# Editing a minibinder against a Methanothrix acylphosphatase

The target is an acylphosphatase from an unclassified Methanothrix, possibly just one domain, and the binder is an 86-residue helical miniprotein.

Target: MRKIEIDIRGPKVVGVGSRPFLFLNAINLGIGRFFASNATDGVVVRVDGDDADIDRYVELVRSAFPDHAEVDGIEVADYEGKVMEASLFLQLLQLEMIEICTSALLRRREQEPSSP

Starting binder: DEELEEILEEIIELFEEADEENIFEQLRIVLKILRKIKRVIDKILKIIQENPDDDKAWKKLEKHLKILRKVTKVQDKLLIKEIKSQ

Predicted starting complex, target first:
Amino acid sequence: MRKIEIDIRGPKVVGVGSRPFLFLNAINLGIGRFFASNATDGVVVRVDGDDADIDRYVELVRSAFPDHAEVDGIEVADYEGKVMEASLFLQLLQLEMIEICTSALLRRREQEPSSP
Amino acid sequence: DEELEEILEEIIELFEEADEENIFEQLRIVLKILRKIKRVIDKILKIIQENPDDDKAWKKLEKHLKILRKVTKVQDKLLIKEIKSQ
Repeated sequence: MRKIEIDIRGPKVVGVGSRPFLFLNAINLGIGRFFASNATDGVVVRVDGDDADIDRYVELVRSAFPDHAEVDGIEVADYEGKVMEASLFLQLLQLEMIEICTSALLRRREQEPSSP
Repeated sequence: DEELEEILEEIIELFEEADEENIFEQLRIVLKILRKIKRVIDKILKIIQENPDDDKAWKKLEKHLKILRKVTKVQDKLLIKEIKSQ
């Protein structure tokens, strides 16, 4: 088991779907503890998993980015501290999704005038 | 905690004051509540980012995620009512 922090920096890392992309890649590798947060010019990821899974995840993070991402650098360091359970992080992504979908639904209804 | 109480009061107002026949208005109230929950959760996540072993912040996060689940159940009921009204 290993804990790392990955610091992903660039002009187009925030707002291009990086956190959901990074999460799904971690889950697909069987990583059960994951946290990602936006910083001023990037995303900071924290993962806790089996050593082999962590090695594969770092390799994937360095080689695969969401569409339209522009990444300047990726730094990996050992991390000491609690890492969120992946199920909790999924709930945070669901909150974002629910807010976006509800807002879109209301915009569509306001564009449909009530006429017989 | 005061923020939590405010959110809970608004959820209660949603159930008491929203006109069940006006699902559109109820969905606006739900969106307002979701945005308030998101703002509070974002503050908690910043604390956790900077202090990952702060048990108080983790407990606050858990409480707000439970509230989020209750709000999404209200939203599901509203969407089901909308479908049935078609």

The binder lays helices 2 and 3 along the target helix spanning L88 to E110. At one end, binder F24 and L31 pack against target L106. At the other, binder Q49 reaches the strands carrying target S37 and R46, while binder P52, D53 and W58 meet the target loop from Y79 to M84.

All structures, and all verdicts on whether binding strengthens, weakens or holds, come from computation rather than measurement. Each trial edits the best binder so far, called the parent.

## Trial 1

What does L79M, in helix 3, do to the complex?

Result: The edit is predicted to stabilize it and is carried forward. Leucine only grazes target L105, whereas methionine packs against it. The longer, flexible side chain probably closes a small hydrophobic gap.

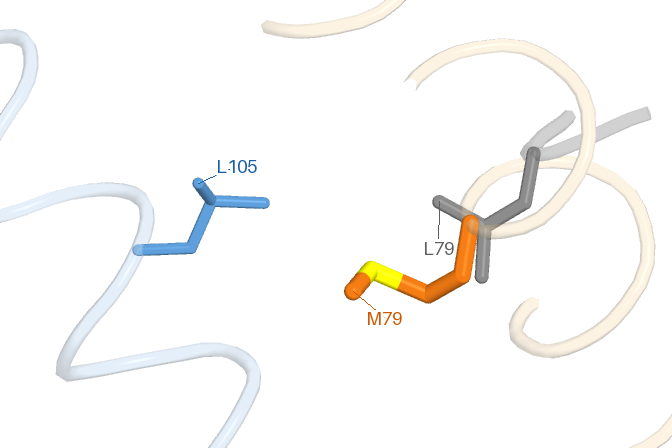
L79M beside target L105, with the old side chain gray, the new one orange and target residues blue. In every panel, a dashed line is a polar contact in that particular model; a bond that most other predictions lack is treated as absent in the text.

## Trial 2

How does D55E, lengthening an acid in helix 3, fare?

Result: Predicted stability is about the same, so the parent stays. Aspartate forms a salt bridge with target K82, while glutamate makes only glancing contact. The bridge seems to contribute little.

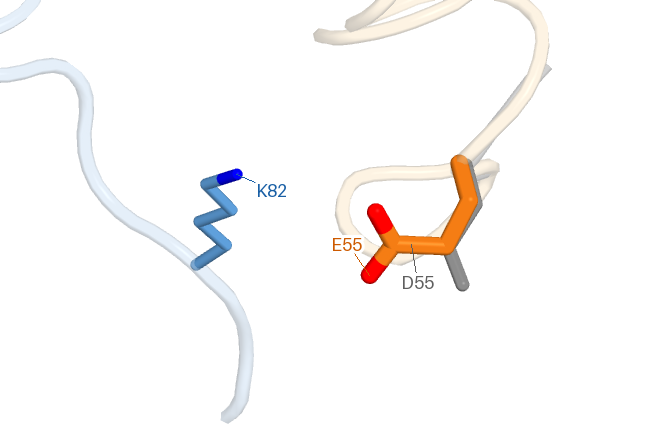
D55E with target K82.

## Trial 3

What follows from I7G, which removes a side chain in helix 1?

Result: It is predicted to stabilize the complex and joins the parent. Neither residue holds a steady contact with the target, and glycine usually weakens helices, so the contacts leave this gain unexplained.

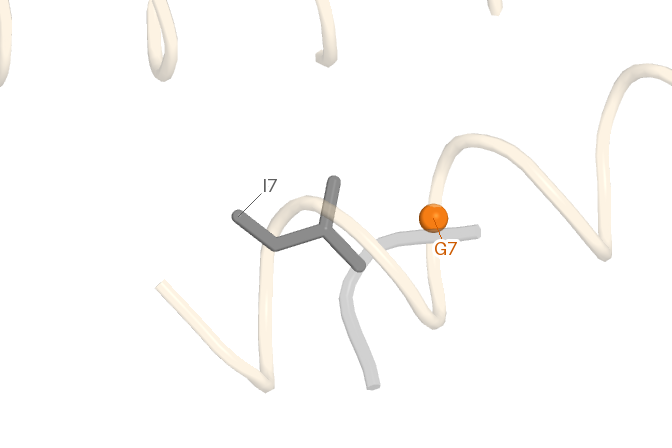
I7G, with the old binder overlaid on the new pose and no target residue near enough to draw.

## Trial 4

What happens with L68H, in helix 3?

Result: Histidine is predicted to destabilize the complex and is dropped. Like leucine, it packs against target L95, and binder L65 even gains contact with target L92. The likely cost is placing a polar ring against a hydrophobic surface.

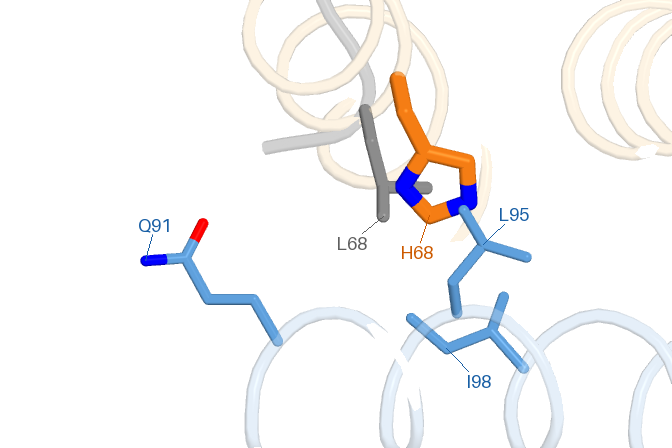
L68H with target Q91, L95 and I98.

## Trial 5

How does the helix 3 pair E62K/L68F compare with the parent?

Result: Together the edits are predicted to stabilize the complex, and both are kept. Lysine packs against target L88, which glutamate only brushed. Phenylalanine extends the contact at position 68 from target L95 to Q94 and I98. Binder L65 also gains target Q91 and L92, although binder Q75 loses its packing on target I98.

Lysine's long hydrocarbon stem and phenylalanine's nonpolar ring both plausibly suit this leucine-rich face, but neither edit is tested alone, so the credit cannot be divided.

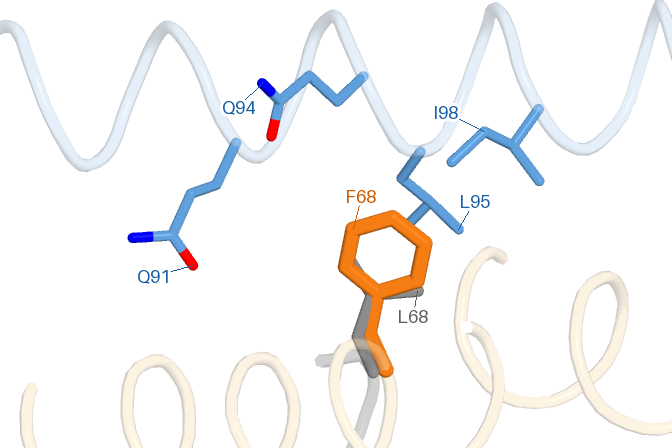
L68F with target Q91, Q94, L95 and I98.

## Trial 6

What is the effect of D53L, in the loop between helices 2 and 3?

Result: The complex is predicted to be destabilized, and D53 stays. Aspartate hydrogen-bonds to the backbone of target K82. Leucine's side chain cannot do so and hardly reaches that residue, which probably explains the loss.

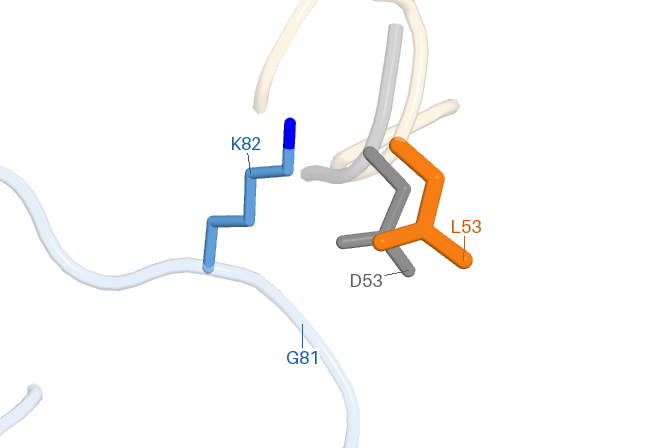
D53L with target G81 and K82.

## Trial 7

How does R69Q, removing a charge from helix 3, turn out?

Result: The prediction shows little change, and the parent stands. Both residues hydrogen-bond to target Q91, suggesting that a neutral polar group serves as well as a charged one.

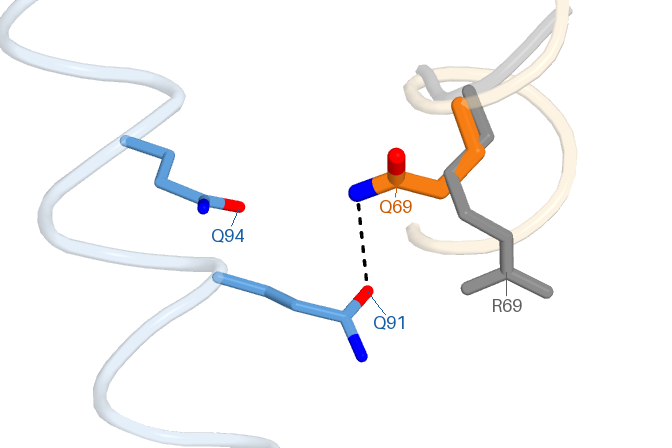
R69Q with target Q91 and Q94.

## Trial 8

What does Q49Y do near the end of helix 2?

Result: Stability is predicted to hold steady, and the edit is not adopted. Tyrosine gives up the hydrogen bond to target S37, packs against target F35, S37, V44 and R46, and keeps the backbone hydrogen bond with R46. The added packing may offset the lost bond.

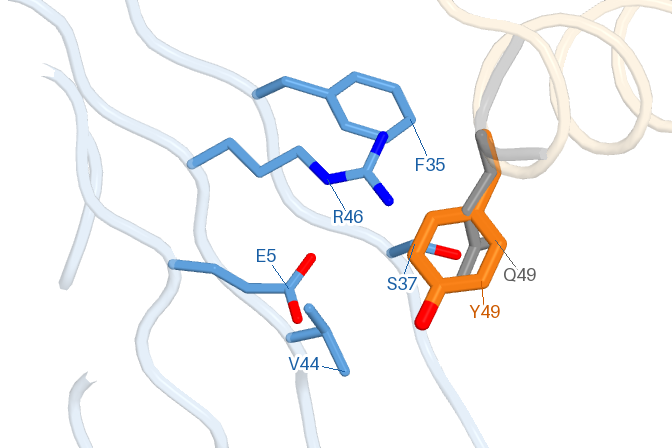
Q49Y with target E5, F35, S37, V44 and R46.

## Trial 9

How does D55E fare on the current parent?

Result: Again the predicted effect is neutral, and D55 remains. This time glutamate keeps the salt bridge to target K82, while binder K62 comes close to that same positive charge. With or without the bridge, glutamate offers no evident advantage.

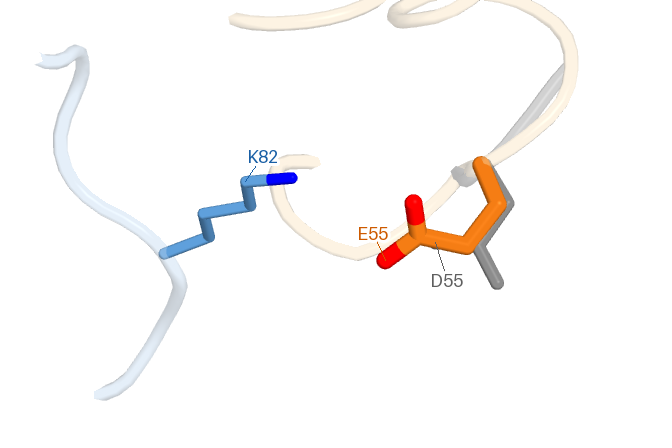
D55E beside target K82.

## Trial 10

What comes of D19T/R69Q, pairing a loop edit with one in helix 3?

Result: The pair leaves predicted stability essentially unchanged and is set aside. Neither residue at position 19 engages the target steadily, and Q69 preserves the hydrogen bond to target Q91.

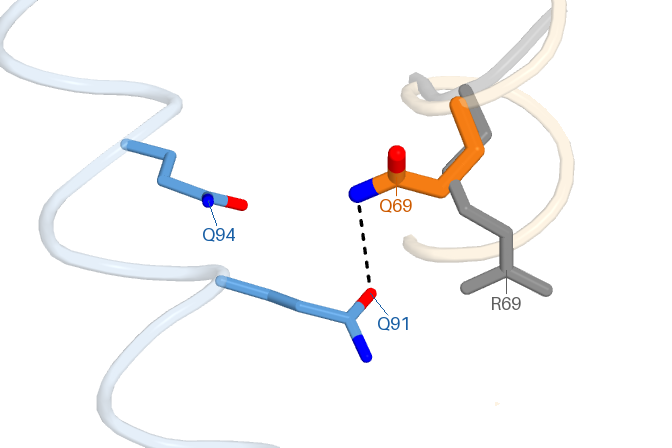
R69Q, from D19T/R69Q, with target Q91 and Q94.

## Trial 11

What happens when P52R alters the loop after helix 2?

Result: Arginine is predicted to destabilize the complex greatly and is rejected. It still packs against target Y79 and G81, as proline does. However, binder Q49 loses its backbone hydrogen bond with target R46 while gaining contact with target F35. Proline's rigid ring may hold this turn in the shape its neighbors need.

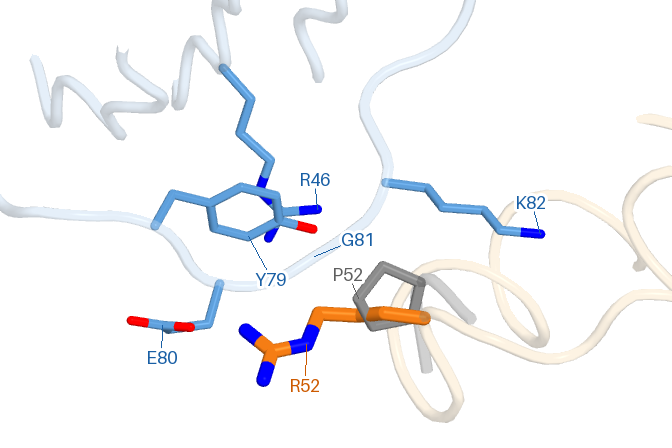
P52R with target R46, Y79, E80, G81 and K82.

## Trial 12

How does the complex respond to R35A, midway along helix 2?

Result: The edit is predicted to destabilize it, so arginine is retained. R35 packs against target E99, forms a salt bridge with it and hydrogen-bonds to target S103. Alanine merely brushes E99, and binder L31 loses that contact too. Arginine's reach and charge both seem suited to this polar patch.

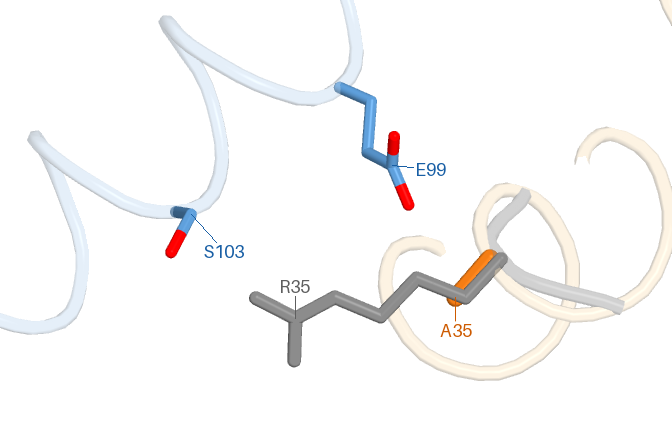
R35A with target E99 and S103.

## Trial 13

What does K43E/R69Q, which includes a charge reversal in helix 2, do?

Result: No appreciable change in stability is predicted, and the parent is kept. Position 43 has no lasting target contact with either charge, and Q69 again hydrogen-bonds to target Q91.

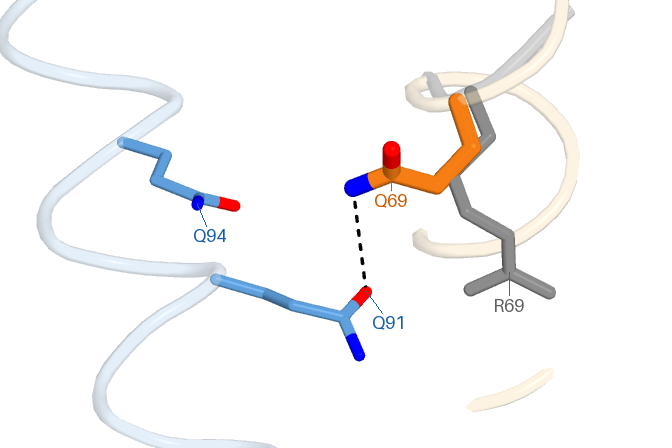
R69Q, from K43E/R69Q, with target Q91 and Q94.

## Trial 14

How does P52D, placing an acid in the loop, fare?

Result: It is predicted to destabilize the complex sharply and is discarded. Aspartate keeps contact with target G81, trades Y79 for K82 and hydrogen-bonds to the K82 backbone. Meanwhile, binder Q49 loses its hydrogen bonds with target S37 and R46, and binder K38 leaves target L95. Both charges disrupt neighboring contacts from this position, which points to proline's shape as the important feature.

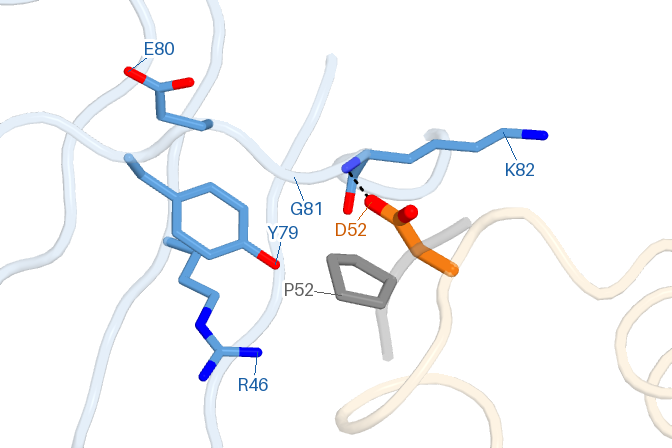
P52D with target R46, Y79, E80, G81 and K82.

## Trial 15

What is the outcome of I48D, late in helix 2?

Result: A large destabilization is predicted, and I48 stays. Isoleucine only skims target R46, and aspartate has no steady target contact. Yet binder Q49 loses its bonds with target S37 and R46, and binder K38 loses target L95, although binder W58 gains target V83. Isoleucine may support the binder's own packing, which a charged, helix-weakening residue could disturb.

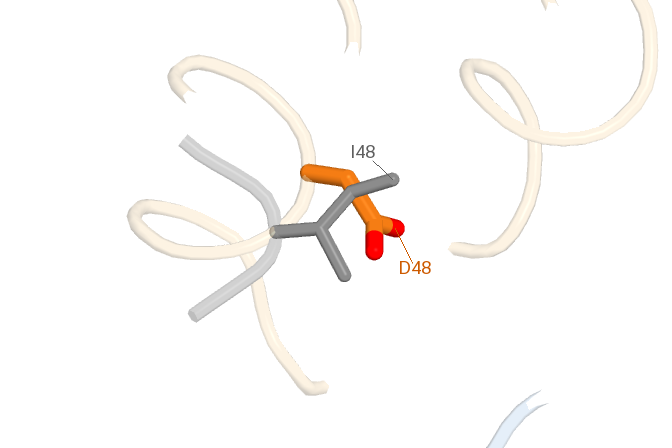
I48D, with no target residue close enough to show.

## Trial 16

What does V74I, adding a methyl group in helix 3, do?

Result: The complex is predicted to be about as stable as before, so the parent is unchanged. Neither of these similar side chains makes steady contact with the target.

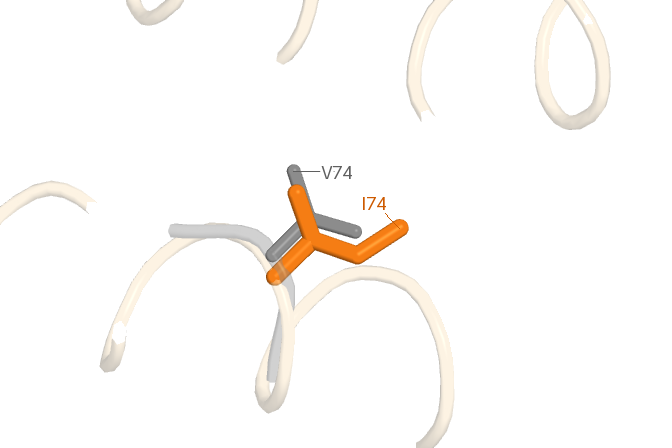
V74I, with no target residue within drawing range.

## Trial 17

How does E82Y, near the end of helix 3, compare?

Result: Predicted stability stays level, and the edit is not taken up. Glutamate grazes target R109, whereas tyrosine packs against target L105. Binder M79 already contacts that leucine, perhaps leaving little to gain.

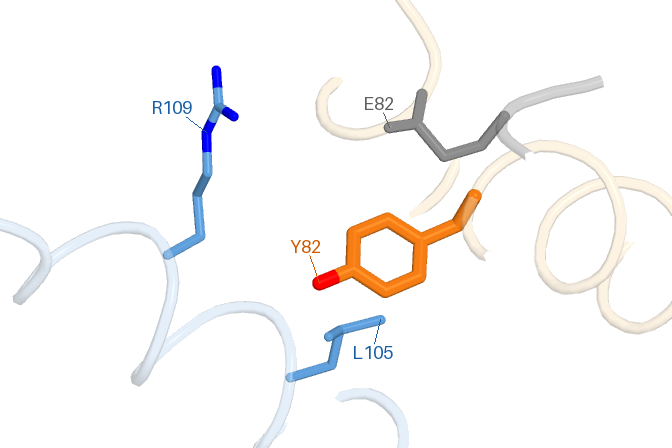
E82Y with target L105 and R109.

## Trial 18

What follows from Q49E/E82Y, with one edit at each end of the interface?

Result: The pair is predicted to leave stability much as it is, and neither edit is kept. E49 preserves glutamine's hydrogen bonds with target S37 and R46 and packs against target F35. Y82 again meets target L105, without evident benefit.

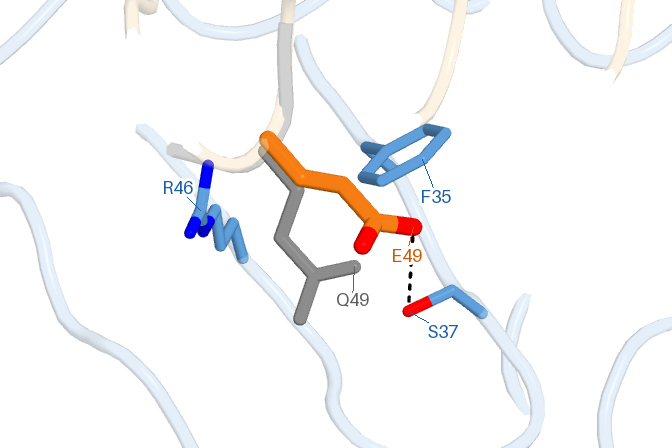
Q49E with target F35, S37 and R46.

## The final design

The best design carries I7G/E62K/L68F/L79M. It is predicted to form a far more stable complex than the starting binder, and its interface is modelled with confidence.

Final binder: DEELEEGLEEIIELFEEADEENIFEQLRIVLKILRKIKRVIDKILKIIQENPDDDKAWKKLKKHLKIFRKVTKVQDKLMIKEIKSQ

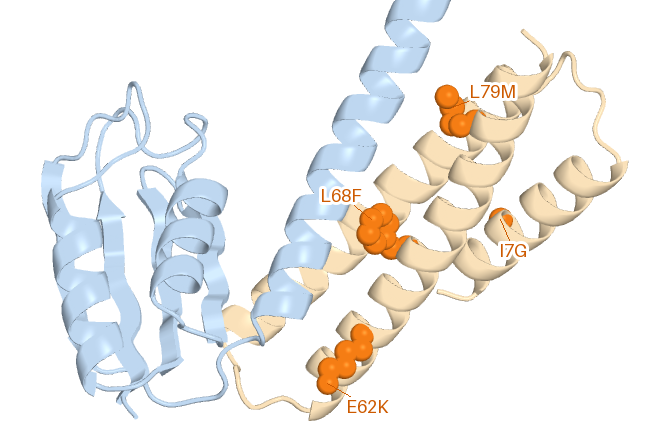
The final complex, with the target pale blue, the binder pale orange and side chains that differ from the start as orange spheres.

## What this target wants

The predictions favor nonpolar packing along the target's long helix. Binder K62 and L65 cover target L88, F68 meets target L95 and I98, and M79 reaches target L105, though K62 and F68 are supported only as a pair. Binder F24, L31, L45 and W58 also pack against the target but are never varied. The predicted gain from I7G offers no general rule.

Among polar contacts, the predictions favor a long, positive side chain at binder position 35, facing target E99 and S103, and a hydrogen-bonding one at 53, facing the target K82 backbone. They also favor hydrophobic I48 and rigid P52, apparently to keep position 49 bonded to target R46. Position 49 itself accepts glutamine, tyrosine or glutamate, 55 either acid, and 69 arginine or glutamine.

They disfavor charges at binder positions 48 and 52 most strongly, and also leucine at 53, alanine at 35 and histidine at 68. Extra contacts alone, as with tyrosine at 49 or 82, need not improve predicted binding.